Target, a cupin type-2 domain-containing protein: MQEVPQAASETVEVVDGVHLTQLAAGEAMSVQHFHIEPSAVVPEHSHPHEQVGYVITGTLTFEVDGEEFVVGPGDSYVVPGDEPHGAENRRDDPVSGIDVFSPPRTDPDWLD

Starting binder, a 73-residue minibinder: MSEGGFSAFRRFFERLGGDSPEALKEAARVLAEAFEKLMKLDLSPEERENLRRAFREFNEDLEEALEEKEEES

Folding the sequences together gives this model.
Amino acid sequence: MQEVPQAASETVEVVDGVHLTQLAAGEAMSVQHFHIEPSAVVPEHSHPHEQVGYVITGTLTFEVDGEEFVVGPGDSYVVPGDEPHGAENRRDDPVSGIDVFSPPRTDPDWLD
Amino acid sequence: MSEGGFSAFRRFFERLGGDSPEALKEAARVLAEAFEKLMKLDLSPEERENLRRAFREFNEDLEEALEEKEEES
Repeated sequence: MQEVPQAASETVEVVDGVHLTQLAAGEAMSVQHFHIEPSAVVPEHSHPHEQVGYVITGTLTFEVDGEEFVVGPGDSYVVPGDEPHGAENRRDDPVSGIDVFSPPRTDPDWLD
Repeated sequence: MSEGGFSAFRRFFERLGGDSPEALKEAARVLAEAFEKLMKLDLSPEERENLRRAFREFNEDLEEALEEKEEES
């Protein structure tokens, strides 16, 4: 069995302009950093993990269940498990933040 | 849905703690580890300041959830 080395956290560009870094994980939850360049799009997707995020800087536009909402620094958001969602950085500056997943989401099953 | 501040995280921690106070204690350790790694990234001064604020808020929510759990025992 191979552990995920914490000292070797790597930033991965999962789609054009969207960079994810796995930060830490336990038995109950995991934490992931995101950095999304201007105009980058996170395509609509879903996963069984509940996702709770927090925007540190910049502005992100979410699309969930046909509705759009905008989150900025200091805002949090929740995506229930299996809820289809997408996001887009419509601004001229990067957006960064963290996403927390429960149960832990450390496998790169999002890579398609 | 989006909510101002940290209310989504508060509810998340409450759900996490419903099974065990040990889960909340682990969450605190996981968040502290994540914060240390974030501060090692090449962040702007604004990002660093915002992260410190967020981490303080998360820890306050975790401590409240943990105290409520221990008071029920």

The site is a largely hydrophobic face of the target's β-strands, edged by a loop spanning Gly26 to Met29. Binder helix 1 lies over target Val52 and Val100, helix 2 runs along Leu23 and the loop, and helix 3 meets Tyr54 and Ile56. All structures and binding effects here are model predictions, and experiments might show otherwise. Each step starts from the baseline, the best design so far, and its substitutions are kept only if they improve on it.

## Step 1: Ala34His

With Ala34His, the complex is predicted to be far more loosely bound. Binder Ala34, in helix 2, fits against target Leu23 and Val31, whereas the histidine variant cannot be placed reliably on the target. A bulky, polar ring probably has no room where a methyl group sat.

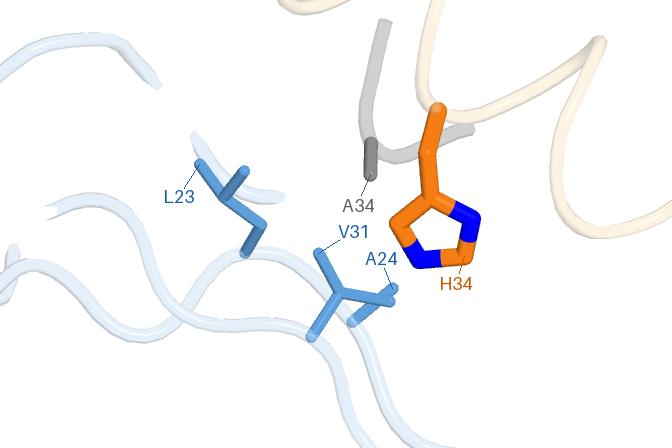
Ala34His beside target Leu23, Ala24 and Val31, with the old side chain gray, the new one orange and target residues blue. These views use one predicted model apiece and draw its polar contacts as dashes; the discussion ignores those that don't recur across predictions.

## Step 2: Phe12Tyr/Leu16Arg

The Phe12Tyr/Leu16Arg variant's predicted affinity sinks below the baseline. In helix 1, Phe12 covers target Met29, Val52, Val100 and Ser102. Tyr12 hydrogen-bonds to target Glu50 and Ser102 but leaves Met29 and Val100. Arg16, replacing a lightly engaged leucine, forms a salt bridge with target Glu50 while binder Arg15 loses its own. The new polar bonds may not repay the lost hydrophobic packing.

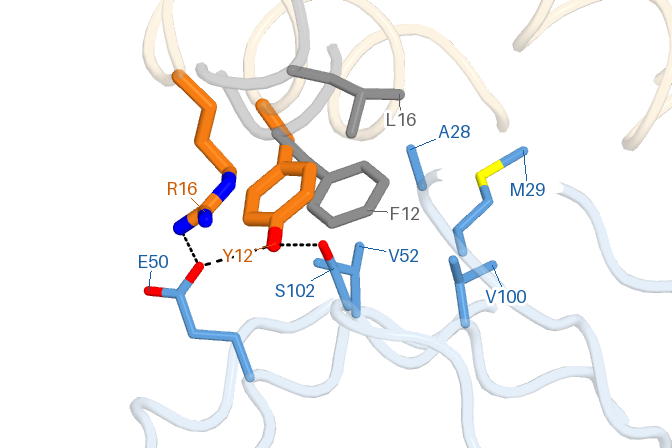
Phe12Tyr/Leu16Arg with target Met29, Glu50, Val52, Val100 and Ser102.

## Step 3: Met1Asn/Ser7Glu/Val30Thr

Here Met1Asn/Ser7Glu/Val30Thr is examined. Modelled binding is essentially unaffected. Thr30 in helix 2, branched like valine, preserves the packing on target Ala24, Ala25 and Met29. In the binder's N-terminal loop, Asn1 gives up methionine's faint contacts, and Glu7 merely brushes target Ser76, as serine did.

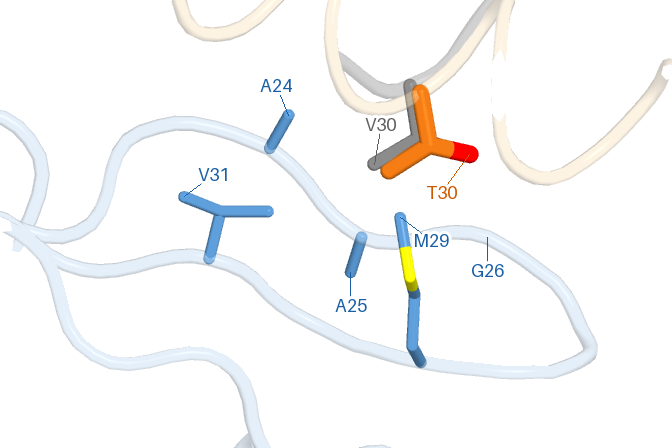
Val30Thr with target Ala24, Ala25 and Met29.

## Step 4: Met1Trp/Glu3Asp/Glu46Tyr

With Met1Trp/Glu3Asp/Glu46Tyr, the modelled complex seems about as tightly bound. Trp1 engages target Phe62, Val64, Phe69, Tyr77 and Val79, well beyond methionine's light touch, and forms a backbone hydrogen bond with Val78. Previously unengaged positions also reach the target: Asp3 grazes Asp75 and Ser76, and Tyr46 in helix 3 meets Thr57. The cost of ordering a flexible terminus may offset these additions.

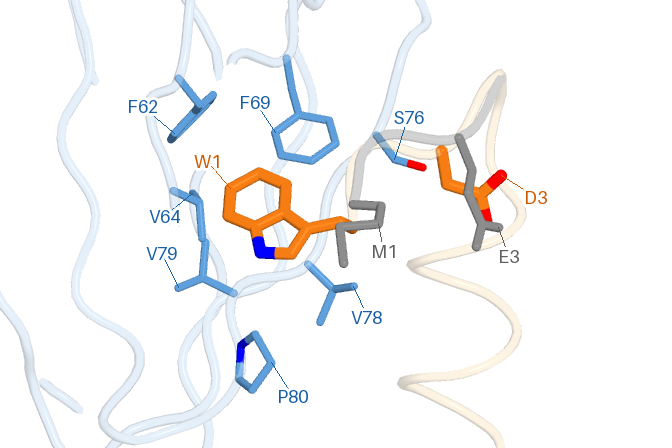
Met1Trp/Glu3Asp with target Phe62, Val64, Phe69, Ser76 and Val79.

## Step 5: Glu3Asp/Gly5Leu/Glu26Asn

The Glu3Asp/Gly5Leu/Glu26Asn variant's computed affinity stays level with the baseline. In the N-terminal loop, position 3 remains free, and Leu5 trades glycine's hydrogen bonds to target Ser76 for packing on Tyr54. Asn26 in helix 2 lets go of target Gly26 and Glu27. The binder shifts, and Glu47 gains a hydrogen bond to target His33 as Phe58 leaves target Tyr54, so gains and losses may cancel.

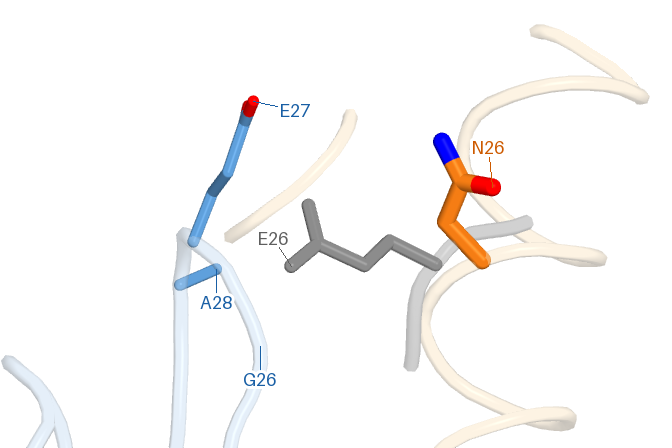
Glu26Asn with target Gly26, Glu27 and Ala28.

## Step 6: Leu16Phe/Leu38Phe

Here Leu16Phe/Leu38Phe is examined. Predicted binding is little changed. Phe16 settles onto target Met29, Val52, Val100 and Ser102, more fully than leucine did. Phe38 in helix 2 retains target Leu23, His33 and Ile98 and adds Ile56 and Gly97. Both rings suit this nonpolar surface, but binder Phe9 loses target Gly53 and Ser76, suggesting that the extra bulk redistributes the packing.

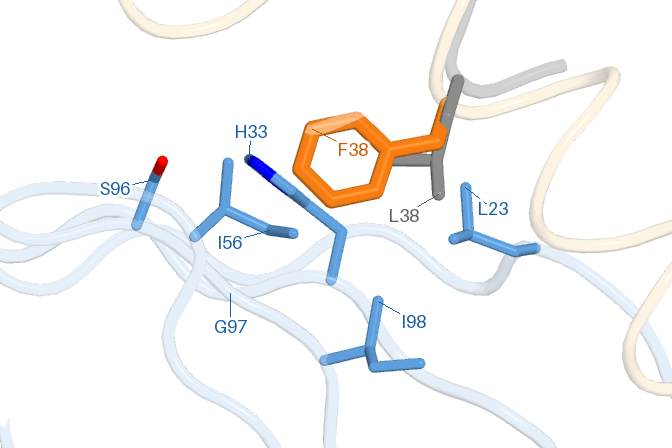
Leu38Phe with target Leu23, His33, Ile56, Gly97 and Ile98.

## Step 7: Glu26Asn/Val30Thr

With Glu26Asn/Val30Thr, the complex is expected to be about as tightly bound. Asn26 removes a negative charge near target Glu27 and hydrogen-bonds to the backbone of both Glu27 and Ala28, while Thr30 again keeps valine's partners. The charge repulsion was perhaps a minor cost.

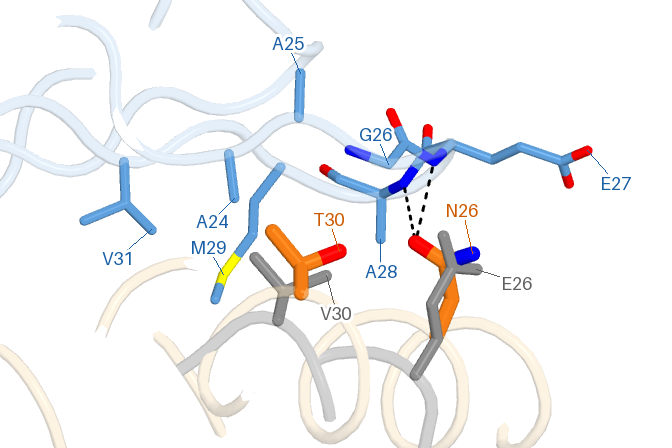
Glu26Asn/Val30Thr with target Ala24 through Met29.

## Step 8: Ala65Val

The Ala65Val variant's predicted affinity rises above the baseline, and the substitution is carried forward. Neither residue at this helix 3 position makes lasting contact with the target, and binder Ala8 even loses its packing on target Tyr77. The contacts do not explain the gain, though valine might improve packing within the binder.

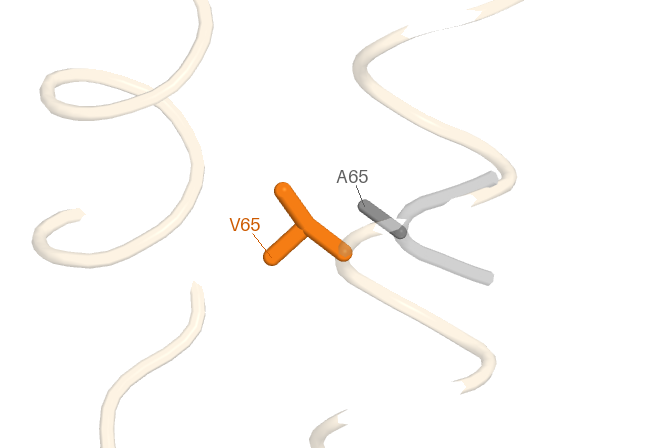
Ala65Val, with no target residue near enough to be drawn.

## Step 9: Leu31Met

Here Leu31Met is examined. Predicted binding is diminished. Both side chains rest on target Met29 from helix 2. Binder Gly5 and Ala8 gain backbone hydrogen bonds around target Ser76, but Met1 leaves target Phe69 and Phe58 leaves target Tyr54. Flexible methionine may support the helices less firmly than leucine.

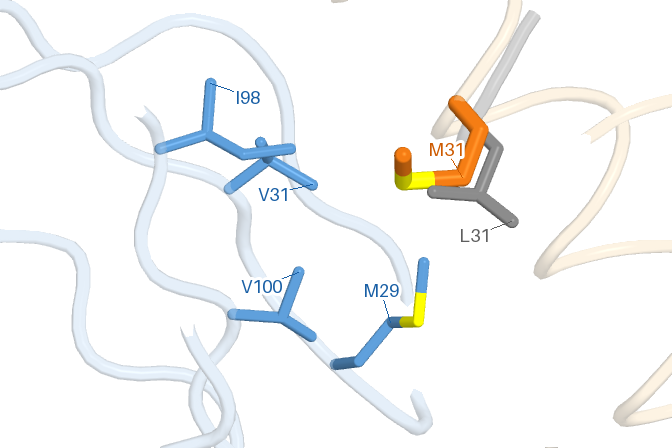
Leu31Met with target Met29, Val31, Ile98 and Val100.

## Step 10: Ala8Pro/Ala23Thr

With Ala8Pro/Ala23Thr, the modelled complex seems more tightly bound, and both substitutions join the baseline. Pro8 sits on target Ser76 as alanine did, and Thr23 in helix 2 still only grazes target Ala28. Binder Phe12 gains target Phe101, while Met1 loses target Phe69. Proline may stiffen the start of helix 1, but its contribution cannot be separated from threonine's.

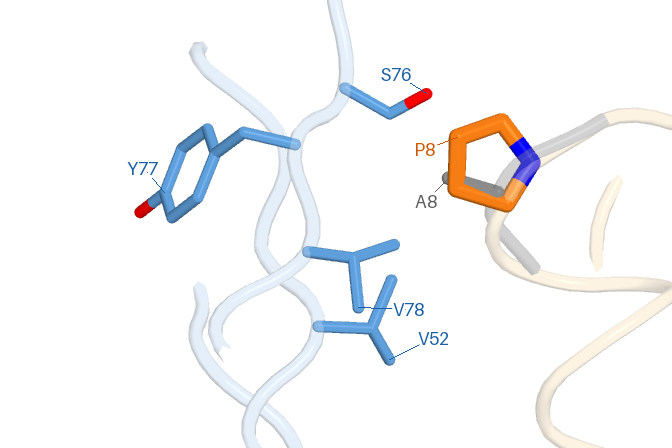
Ala8Pro with target Val52, Ser76, Tyr77 and Val78.

## Step 11: Phe9Tyr/Val30Ile/Glu57Gln

The Phe9Tyr/Val30Ile/Glu57Gln variant's computed affinity falls below the baseline. Phe9 in helix 1 spans target Val52, Gly53, Tyr54, Ser76 and Val100. Tyr9 hydrogen-bonds to Ser76 but otherwise keeps only Val52. Ile30 retains valine's partners, while in helix 3 Gln57 and Phe58 both lose touch with target Tyr54. A hydroxyl drawing the ring off its hydrophobic seat is a plausible cause, though it is not tested alone.

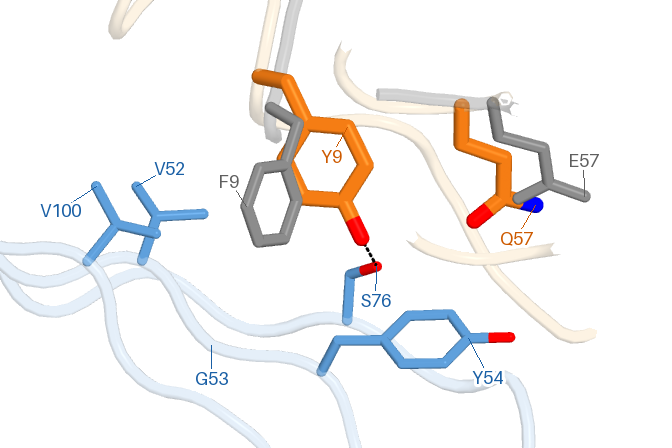
Phe9Tyr/Glu57Gln with target Val52, Gly53, Tyr54, Ser76 and Val100.

## Step 12: Leu16Ala/Ala27Thr/Phe55Tyr

Here Leu16Ala/Ala27Thr/Phe55Tyr is examined. Modelled binding is greatly diminished. Leu16 packs on target Ala28 and Met29 in this baseline, and the shorter alanine keeps only glancing contacts. Tyr55 in helix 3 loses phenylalanine's hold on target Ile98, while Thr27 in helix 2 stays on target Met29. Lost hydrophobic contact probably matters, although any of the three could contribute.

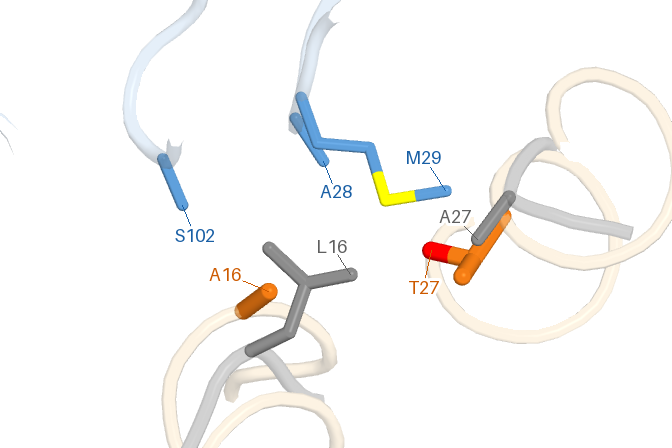
Leu16Ala/Ala27Thr with target Ala28, Met29 and Ser102.

## Step 13: Glu26Asn

With Glu26Asn alone, the complex is predicted to be about as tightly bound. Glutamate's packing and hydrogen bond to the target backbone give way to a faint contact with target Glu27, and the charge repulsion disappears. Together with steps 5 and 7, this suggests that little depends on the choice between these residues.

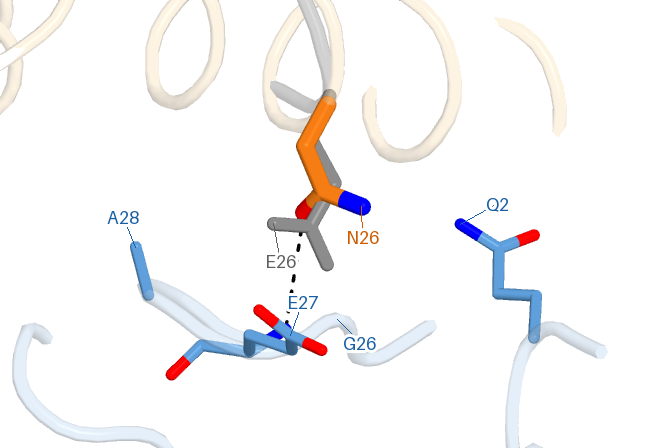
Glu26Asn with target Gly26, Glu27 and Ala28.

## Step 14: Phe13Gln

The Phe13Gln variant's predicted affinity drops far below the baseline. Phe13 in helix 1 only skims target Met29, and glutamine loses even that. However, the binder shifts, and its Phe9 leaves target Val52, Gly53 and Tyr54. Phe13 probably belongs to the hydrophobic core that holds helix 1 in position.

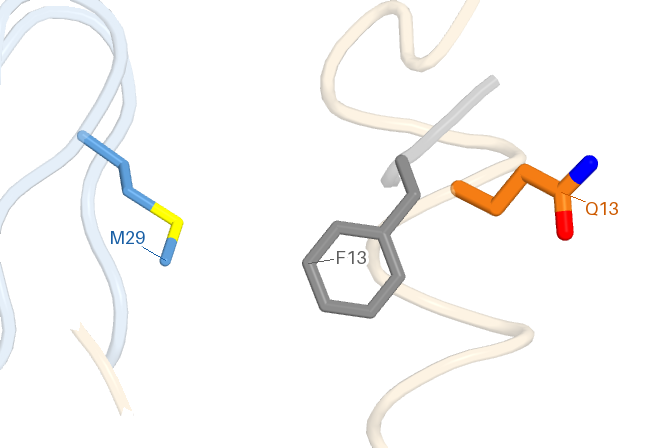
Phe13Gln with target Met29.

## Step 15: Glu47Leu

Here Glu47Leu is examined. Predicted binding is sharply diminished. Glu47 in helix 3 lies against target Ile56 and Thr57, and the leucine variant has no dependable binding position. This edge may need a polar side chain, but the contacts alone do not account for so large a loss.

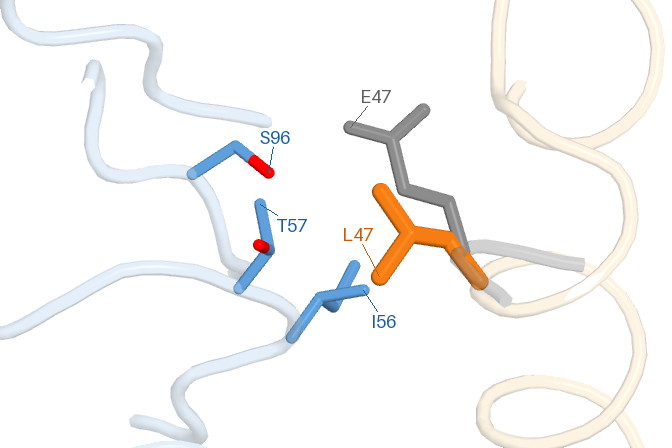
Glu47Leu with target Ile56, Thr57 and Ser96.

## Step 16: Glu3Asn/Leu41Trp/Leu66Ile

With Glu3Asn/Leu41Trp/Leu66Ile, the modelled complex seems more tightly bound, and all three are kept. In the loop after helix 2, Leu41 reaches only target His33, whereas the broad ring of Trp41 also covers Thr21 and Leu23. Positions 3 and 66 stay clear of the target, and binder Glu47 loses target Thr57. Tryptophan is the likeliest source of the gain, though no variant isolates it.

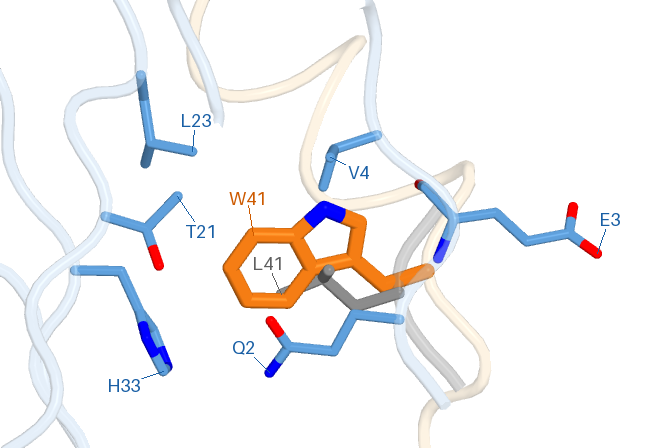
Leu41Trp with target Thr21, Leu23 and His33.

## The resulting design

The best design carries Glu3Asn/Ala8Pro/Ala23Thr/Leu41Trp/Ala65Val/Leu66Ile and is predicted to bind far better than the start, with a confidently modelled interface.

Final binder: MSNGGFSPFRRFFERLGGDSPETLKEAARVLAEAFEKLMKWDLSPEERENLRRAFREFNEDLEEVIEEKEEES

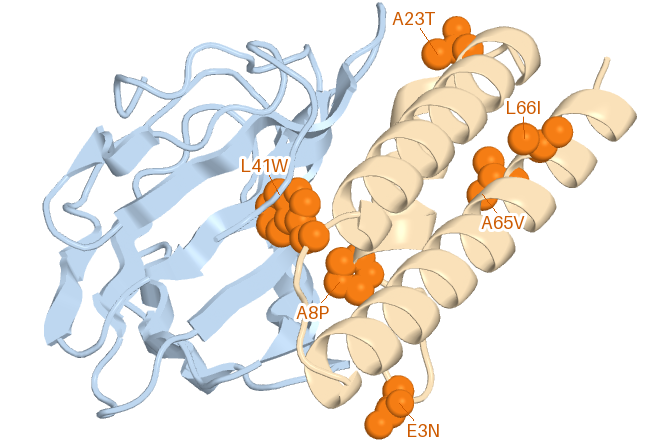
The final complex, with the target pale blue, the binder pale orange and side chains that differ from the start as orange spheres.

The predictions favor hydrophobic coverage of the target's strands. Binder Phe9 and Phe12 cover target Val52 and Val100, Leu51 and Phe55 meet target Ile98, and Phe58 meets target Tyr54. Binder Leu16, Val30 and Leu31 surround target Met29, and position 30 also tolerates threonine. Near target Leu23, the preferred arrangement is a small residue at binder position 34, leucine or phenylalanine at 38 and probably a large aromatic at 41. Binder Lys37 and Asn50 add hydrogen bonds to the target backbone.

The predictions also favor keeping Phe13 and Glu47, along with valine at 65 and the Pro8/Thr23 pair, although their direct contacts are modest or absent. They argue against histidine at 34, methionine at 31, glutamine at 13 and leucine at 47. Tyrosine at 9, 12 or 55 and arginine or alanine at 16 are also suspect, on evidence from combined substitutions only. Extra N-terminal contacts and removal of the charge at 26 bring no evident predicted benefit.